# Nanobody mutations against ribosomal protein S18-alanine N-acetyltransferase

The target was ribosomal protein S18-alanine N-acetyltransferase from Oceanospirillaceae, possibly a single domain of it.

Target sequence: METSSSIKKRPIDCTVRFAQKSDLNDILRVEQTGYPFPWSQGVFQDCFKPNYYFLVLESSAIGLMGYSVVSNIVGEAHLLNICIDDKFREQGFGQYLLEQTIAHCISDACELMLLEVRVSNGSAIHLYQKLGFTELGIRKNYYPGEGGREDALVLQLPLIQTKIDERV

Starting nanobody (VHH): QVQLQESGGGLVQPGGSLRLSCAASGSVSRIYLMGWYRQPPGKQREWVATIFSSGTTSYADSVKGRFAISRDNAKNTVYLQMNDLKPEDTAVYYCNALQPNEDSWGQGTQVTVSS

This is the structural model for those sequences.
Amino acid sequence: METSSSIKKRPIDCTVRFAQKSDLNDILRVEQTGYPFPWSQGVFQDCFKPNYYFLVLESSAIGLMGYSVVSNIVGEAHLLNICIDDKFREQGFGQYLLEQTIAHCISDACELMLLEVRVSNGSAIHLYQKLGFTELGIRKNYYPGEGGREDALVLQLPLIQTKIDERV
Amino acid sequence: QVQLQESGGGLVQPGGSLRLSCAASGSVSRIYLMGWYRQPPGKQREWVATIFSSGTTSYADSVKGRFAISRDNAKNTVYLQMNDLKPEDTAVYYCNALQPNEDSWGQGTQVTVSS
């Protein structure tokens, strides 16, 4: 999943907060603009369980503009989905949402963020690499596609580690 | 390798202000975010604020509205403006910088809000 953020500026009035079940219809609408193989309502409903960070990007003037989903498994944060409404792409909103998502993971002491991205998705890969993600590997034939399955690039981002008495 | 040097700590009365500085030197071009952590007496180190290379900031709930993180790119220096200080803000404050293959920490600077 991707957003492109070659534009440096984002609206001052937008915010990121945890998703609520009342957001679900707007989330599904945005998902439909972003993916050839969108998540179902049931998949999004499962993301309200405690081990997920399900965040929305919104503006009081515009309403819901995007969302992100992270699964936290013992300090390993997996970015499962991130999407910006197609009307607001290329304006820096994807980068802002991703940065706020990373900050939530840092605040919860996650040690590592991981994601998979289609190898063909150059815009998303560029954004992730700009934010410090590096290549960990490739998962062959991971994504469905029109002419057959597509490889996923696996990227990682080490997060700030809390020190404990591990030194002499 | 990146070296970080904090300064600006000290003793202040409740309600007072301090400005912490963190100067980065060495291989600074690959830093993608910097931040502040603090370790209160007898407690684990906790996150305070982050600033991304884009200028985007984020804050722990306990300091929102009172603390502001900022950056001077020409000096490779990050600041933490701390206003309306409370006894609970007493801690050693550490600067951190992340690069793709490593993180770097300063030695810390003591902030004491008068008892």
């Amino acid at each position: 999943m991707e957003t492109s953020s070659s534009i440096k500026k984002r609206p001052i009035d937008c915010t990121v907060r945890f998703a609520q079940k009342s957001d679900l219809n707007d989330i599904l609408r945005v998902e439909q603009t972003g993916y050839p193989f969108p998540w179902s309502q049931g998949v999004f409903q499962d993301c309200f369980k405690p081990n997920y960070y399900f965040l929305v990007l919104e503006s009081s003037a515009i309403g819901l503009m995007g969302y992100s989903v992270v699964s936290n498994i013992v300090g390993e944060a997996h970015l499962l989905n991130i999407c910006i409404d197609d009307k607001f792409r290329e304006q820096g909103f994807g980068q802002y949402l991703l940065e706020q998502t990373i900050a939530h993971c840092i605040s919860d002491a996650c040690e590592l963020m991981l994601l998979e991205v289609r190898v063909s998705n150059g815009s998303a890969i560029h954004l992730y690499q700009k934010l410090g993600f590096t290549e960990l590997g490739i998962r062959k034939n991971y994504y469905p596609g029109e002419g057959g399955r597509e490889d996923a690039l696996v990227l990682q981002l080490p997060l700030i580690q809390t020190k404990i008495d591990e030194r002499v | 390798q990146v070296q970080l040097q904090e300064s600006g700590g000290g003793l202040v009365q409740p309600g007072g202000s301090l400005r912490l500085s963190c100067a980065a030197s060495g291989s600074v071009s690959r830093i993608y975010l910097m931040g502040w952590y603090r370790q209160p007496p007898g407690k684990q180190r906790e996150w305070v604020a982050t600033i991304f290379s884009s200028g985007t900031t984020s804050y722990a709930d306990s300091v929102k509205g009172r603390f502001a993180i900022s950056r001077d790119n020409a000096k490779n220096t990050v600041y933490l403006q701390m206003n309306d200080l409370k006894p609970e803000d007493t801690a050693v404050y550490y600067c951190n910088a992340l690069q793709p293959n490593e993180d770097s920490w300063g030695q810390g600077t003591q902030v004491t809000v008068s008892s």

The site included a helix, with target Y96, E99 and Q100 followed by the hydrophobic I102 and I106. It extended over target L131 and G132 to a strand and loop spanning target L157 to K163.

At the start, binder CDR2 and framework W47 lay against the helix, and binder Y32 of CDR1 rested by target L131. Binder L33, Y37, N96, L98 and W105 surrounded target I160. Numbering is sequential along each chain, not by an antibody scheme. All structures and effects on binding here were computed by a structure prediction model, not measured at the bench.

## Variant 1: F52->Y and P100->T

With F52->Y in CDR2 and P100->T in CDR3, predicted affinity fell sharply. Binder F52 had packed against target E99 and I102, while binder P100 only grazed target G132, T134 and P158. The variant had no reliable pose. A hydroxyl may have been unwelcome beside the isoleucine, or losing proline may have loosened CDR3.

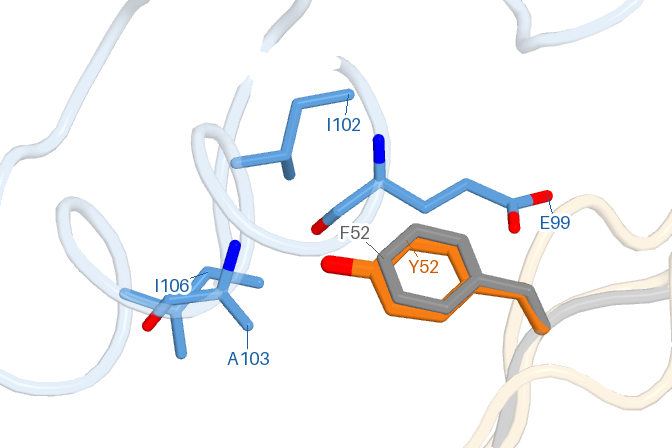
F52->Y laid onto the earlier pose, with the old side chain gray, the new one orange, and target E99, I102, A103 and I106 blue. Dashes in these pictures mark polar contacts in a single prediction; only those that persist from model to model count as bonds in the text.

## Variant 2: Y32->F and T56->S

Y32->F in CDR1 and T56->S in CDR2 came out ahead in the prediction, giving a new incumbent. Binder F32 kept the packing against target L131, G132 and L157 but lacked tyrosine's hydrogen bond to the target P158 backbone. Binder S56 still touched target Y96 and hydrogen-bonded to E99, without threonine's packing against that glutamate.

Elsewhere, binder N101 gained packing and a hydrogen bond with target T134, while binder L33 and N96 left target I160. The trimmed side chains may have let the loops settle better, though neither mutation could be credited alone.

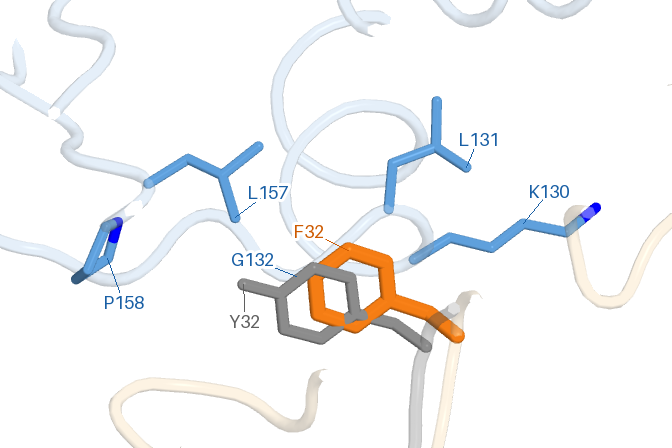
Y32->F beside target L131, G132, L157 and P158.

## Variant 3: S56->N

S56->N was predicted to diminish binding greatly. Binder S56 had fitted against target Y96 while bonding to E99, and the variant could not be placed with confidence. Asparagine can also donate hydrogen bonds, but its larger amide probably suited this spot less well than a short hydroxyl.

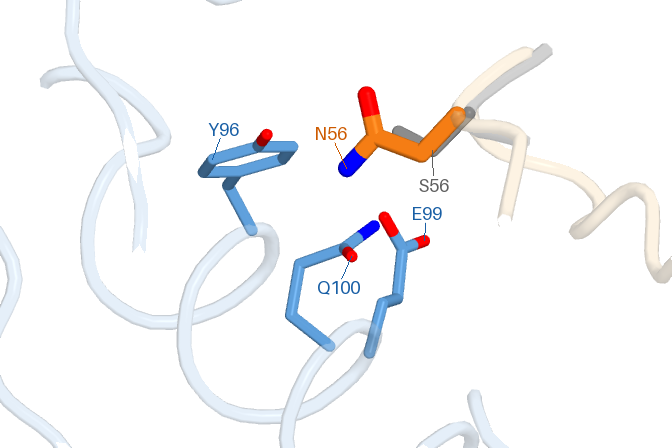
S56->N laid onto the earlier pose, near target Y96, E99 and Q100.

## Variant 4: F32->N and S56->G

F32->N with S56->G was far inferior to the incumbent by the score. The mutations removed the ring lying on target L131, G132 and L157 and the hydroxyl bonded to target E99. No dependable pose emerged, and either loss could have been responsible.

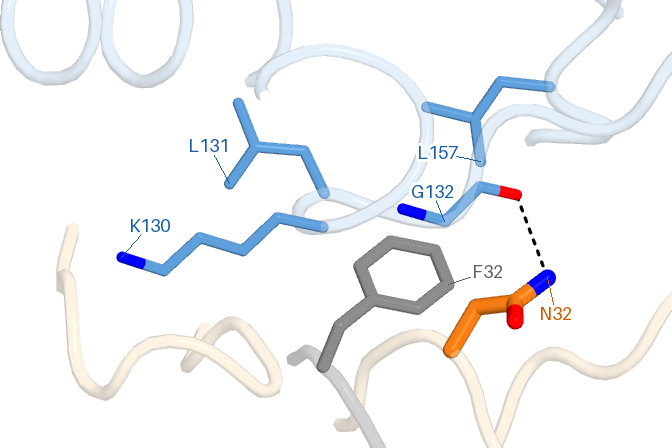
F32->N with target K130, L131, G132 and L157.

## Variant 5: T57->W

Predicted affinity rose greatly with T57->W in CDR2, and this variant became the incumbent. Both before and after, binder residue 57 hydrogen-bonded through its backbone to target Q100, an interaction that needs no particular side chain. The contacts therefore did not explain the gain.

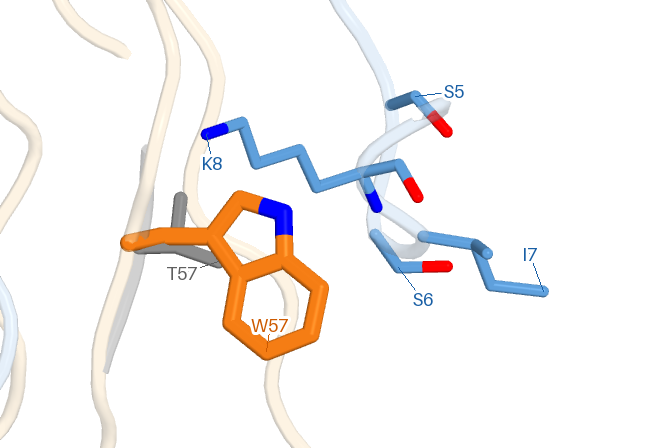
T57->W with target S5, S6, I7 and K8.

## Variant 6: L98->Y

L98->Y in CDR3 came out far behind in the prediction. In the incumbent, binder L98 only brushed target P158, so little direct contact was at stake, yet tyrosine left no convincing pose. Its long, hydroxyl-tipped side chain may have been hard to accommodate by this largely nonpolar stretch.

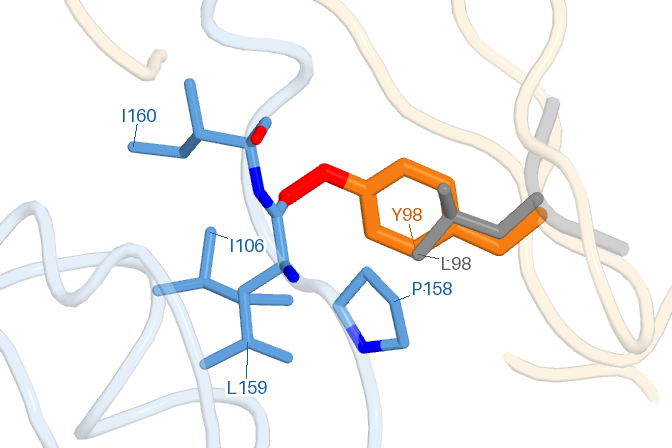
L98->Y near target I106, P158, L159 and I160.

## Variant 7: L98->F and D103->Q

L98->F and D103->Q, both in CDR3, were predicted to boost binding and were carried forward. The pose shifted, and binder F98 packed against target L159 and I160, where leucine had only skimmed P158. Binder D103 had hardly reached target Q161, whereas glutamine hydrogen-bonded to the target L159 backbone and leaned on I160.

A nonpolar ring suits these aliphatic neighbours, and an amide can pair with exposed backbone. Both mutations plausibly helped, but their shares were not separated.

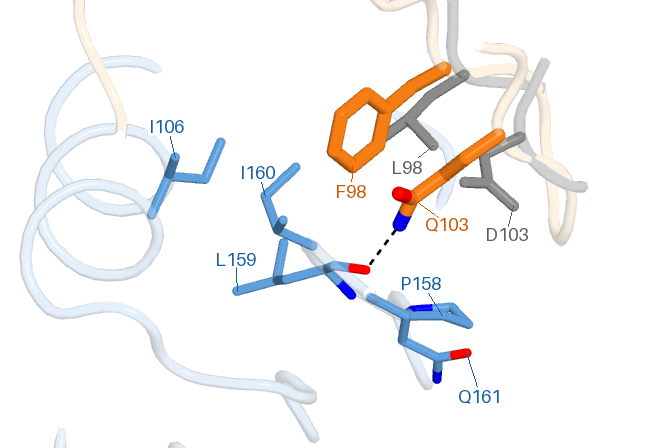
L98->F and D103->Q beside target P158, L159, I160 and Q161.

## Variant 8: F32->H and S56->T

F32->H with S56->T made predicted affinity fall steeply. Binder H32 stayed on target L131 and G132 and added a hydrogen bond to the L131 backbone, but lost target L157. Binder T56 kept serine's contacts and again pressed on target E99. The new bond may have been a poor trade for hydrophobic packing, although threonine's methyl could also have cost something.

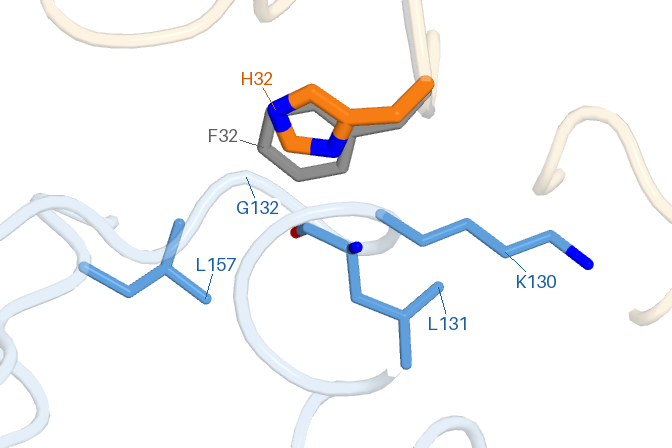
F32->H among target K130, L131, G132 and L157.

## Variant 9: S56->V

By the score, S56->V was inferior to the incumbent. In a shifted pose, binder V56 rested against target Y96 and E99 but could not make serine's hydrogen bond to the glutamate. Putting a nonpolar group in place of a carboxylate's partner was the likely cost.

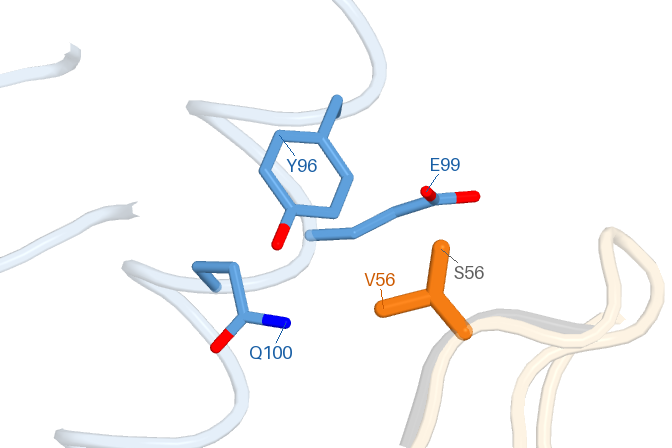
S56->V next to target Y96, E99 and Q100.

## Variant 10: F32->I and S56->T

The prediction put F32->I with S56->T far behind the incumbent. Binder I32 reached target L131 and G132 but not L157, while binder T56 retained the bond to target E99 and added packing there. As with histidine, this suggested that reaching target L157 mattered, but both variants also carried threonine, which clouded the cause.

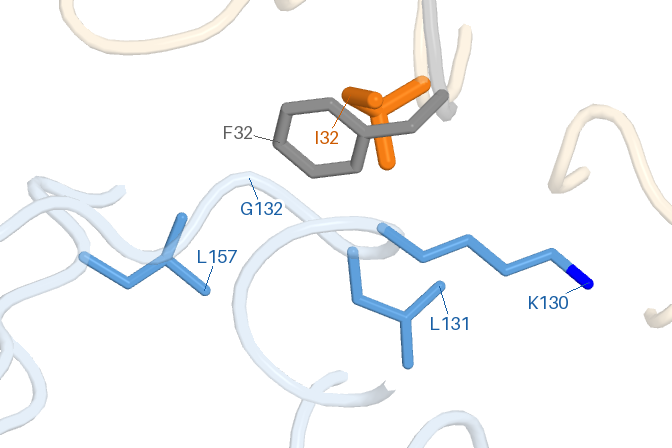
F32->I alongside target K130, L131, G132 and L157.

## Variant 11: F52->L and S58->G

F52->L and S58->G in CDR2 were predicted to diminish binding severely. Binder F52 had covered target E99, I102 and A103, while binder S58 made only glancing contact with target Q100 and A103. No trustworthy pose remained. Leucine may have covered the helix less well than a flat ring, and glycine may have made the backbone too flexible.

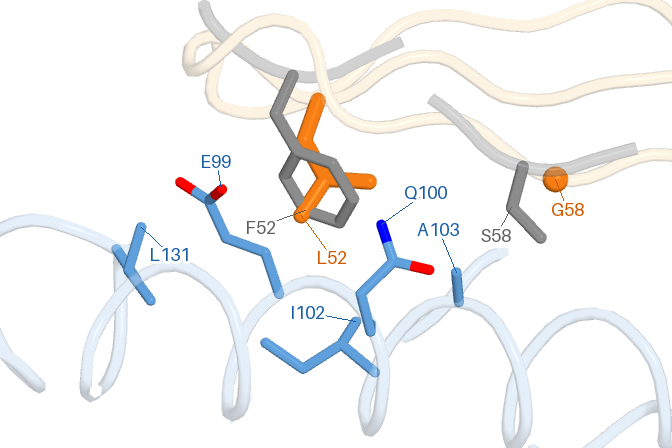
F52->L and S58->G with target E99, Q100, I102 and A103.

## Variant 12: L33->R and S54->K

After L33->R in CDR1 and S54->K in CDR2, predicted affinity fell a long way. Binder L33 had sat at the edge of target I102 and I106, and binder S54 had hydrogen-bonded to target E99. The variant's placement was uncertain. Arginine presumably brought charge to a greasy patch, and lysine, though opposite in charge to glutamate, may have been too long to replace serine.

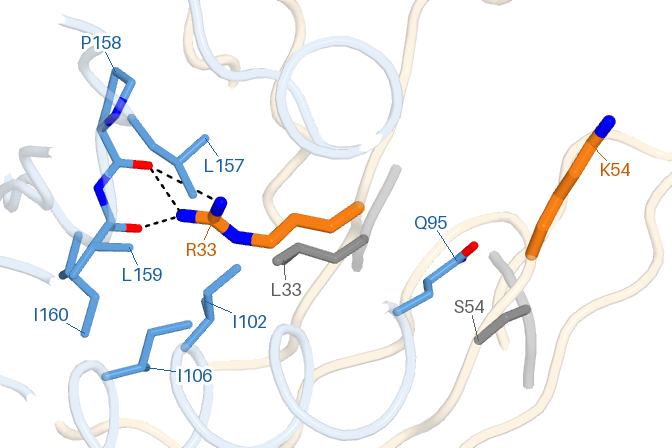
L33->R and S54->K with target Q95, I102, I106 and L157 to I160.

## Variant 13: F32->D and S58->V

F32->D with S58->V proved much inferior by the score. No credible pose was found. Aspartate put a short, charged group where a ring had met target L131 and L157, a probable mismatch. Binder S58 had scarcely touched the helix, but valine's effect there was unknown.

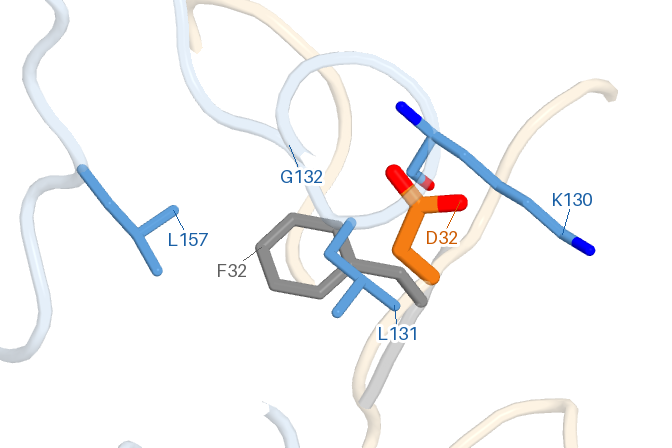
F32->D near target K130, L131, G132 and L157.

## Variant 14: F32->L and S54->H

F32->L and S54->H finished far behind in the prediction, without a well-defined pose. Leucine preserved hydrophobicity but not the ring that had spanned target L131, G132 and L157. Histidine replaced a small partner of target E99 with a bulky one. Either change of shape could have spoiled the fit.

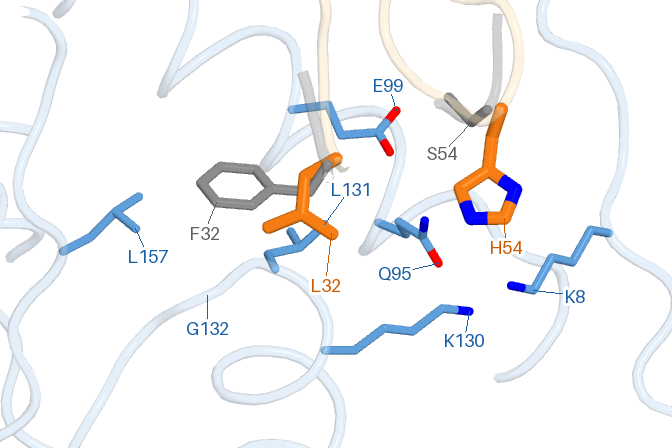
F32->L and S54->H with target Q95, E99, L131, G132 and L157.

## Variant 15: F52->Y and S56->A

Combining F52->Y with S56->A was predicted to diminish binding heavily. One mutation added a hydroxyl to the ring facing target I102 and A103, and the other deleted a hydroxyl bonded to target E99. The complex could not be modelled reliably. Polarity may have been misplaced at both positions, though neither mutation was tried alone.

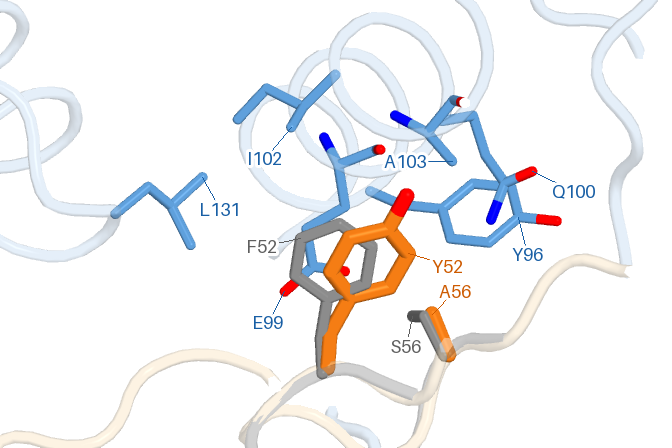
F52->Y and S56->A laid onto the earlier pose, by target Y96, E99, I102 and A103.

## Variant 16: W57->T and N101->T

Predicted affinity fell with W57->T and the CDR3 mutation N101->T. The pose moved, although binder T57 kept the backbone bond to target Q100. Binder T101 still touched target T134 but lacked asparagine's hydrogen bond to it. That loss may have contributed, but undoing the favorable mutation of variant 5 could itself have explained the decline.

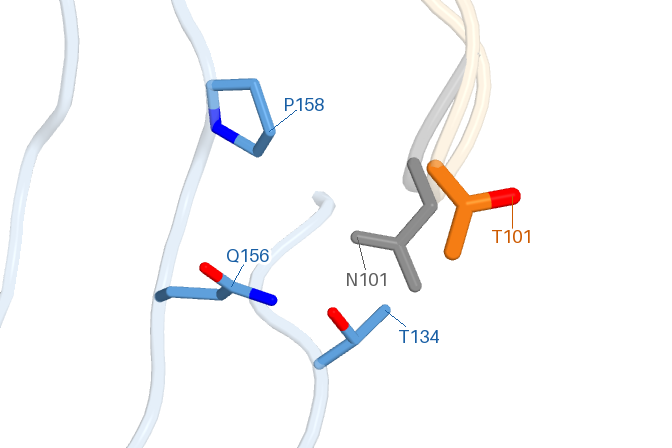
N101->T beside target T134, Q156 and P158.

## Variant 17: L33->E and N101->S

The score rated L33->E with N101->S far inferior to the incumbent. No pose could be trusted. Like arginine earlier, glutamate would have placed a charge near target I102 and I106, while serine may have been too short to keep the bond to target T134.

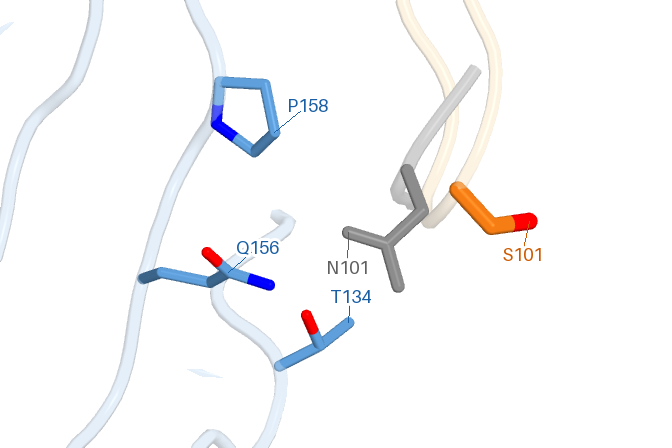
N101->S laid onto the earlier pose, with target T134, Q156 and P158.

## Variant 18: F52->M and S54->I

F52->M with S54->I brought a large fall in predicted affinity, and the binding geometry was unresolved. Flexible methionine replaced the rigid ring on target E99, I102 and A103, and isoleucine could not hydrogen-bond to target E99. Either or both may have loosened CDR2's hold on the helix.

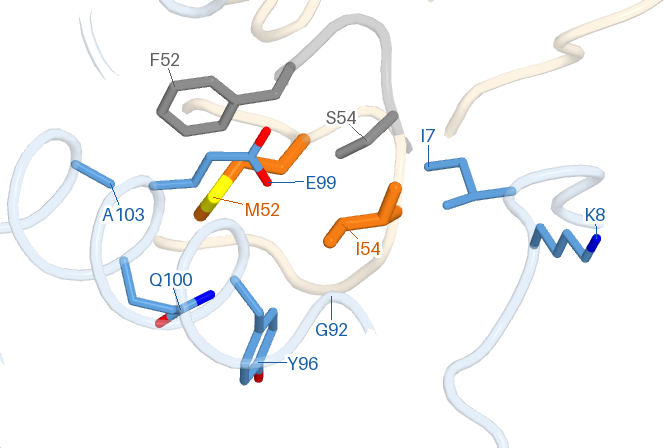
F52->M and S54->I with target Y96, E99, Q100 and A103.

## The final design and what the predictions favored

The best design was variant 7, carrying Y32->F, T56->S, T57->W, L98->F and D103->Q. It was far superior to the start by the score, and its interface was predicted with confidence.

Final sequence: QVQLQESGGGLVQPGGSLRLSCAASGSVSRIFLMGWYRQPPGKQREWVATIFSSGSWSYADSVKGRFAISRDNAKNTVYLQMNDLKPEDTAVYYCNAFQPNEQSWGQGTQVTVSS

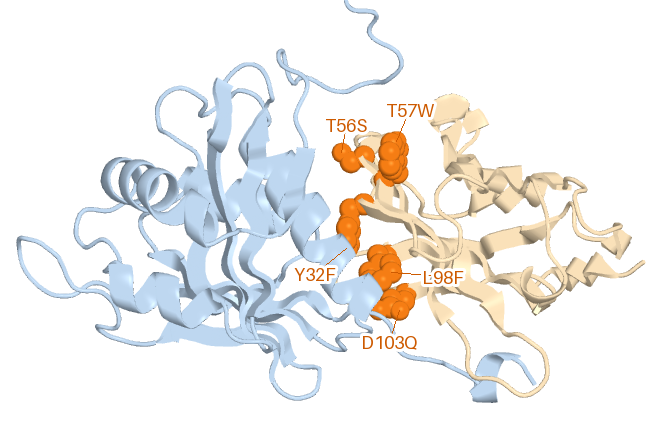
The final complex, with the target pale blue, the binder pale orange and side chains that differ from the start as orange spheres.

The predictions favored phenylalanine at three binder positions: 32 against target L131, G132 and L157, 52 against target E99, I102 and A103, and 98 against target L159 and I160. Evidence at 32 and 52 came only from paired mutations. The unmutated framework supplied more aromatic packing, with binder Y37 and W105 on target I160 and binder W47 on target I106 and S107. Binder W57 gave a large predicted gain by itself, for unclear reasons.

Around these rings, the favored hydrogen-bonding side chains were neutral. Binder S54 and S56 offered small hydroxyls to target E99, while the amides of binder N101 and Q103 reached target T134 and the L159 backbone, respectively.

Single mutations argued against asparagine or valine at binder position 56 and tyrosine at 98. Less directly, the paired ones favored avoiding charge at 33, bulky residues at 54, and smaller or more polar replacements for the rings at 32 and 52.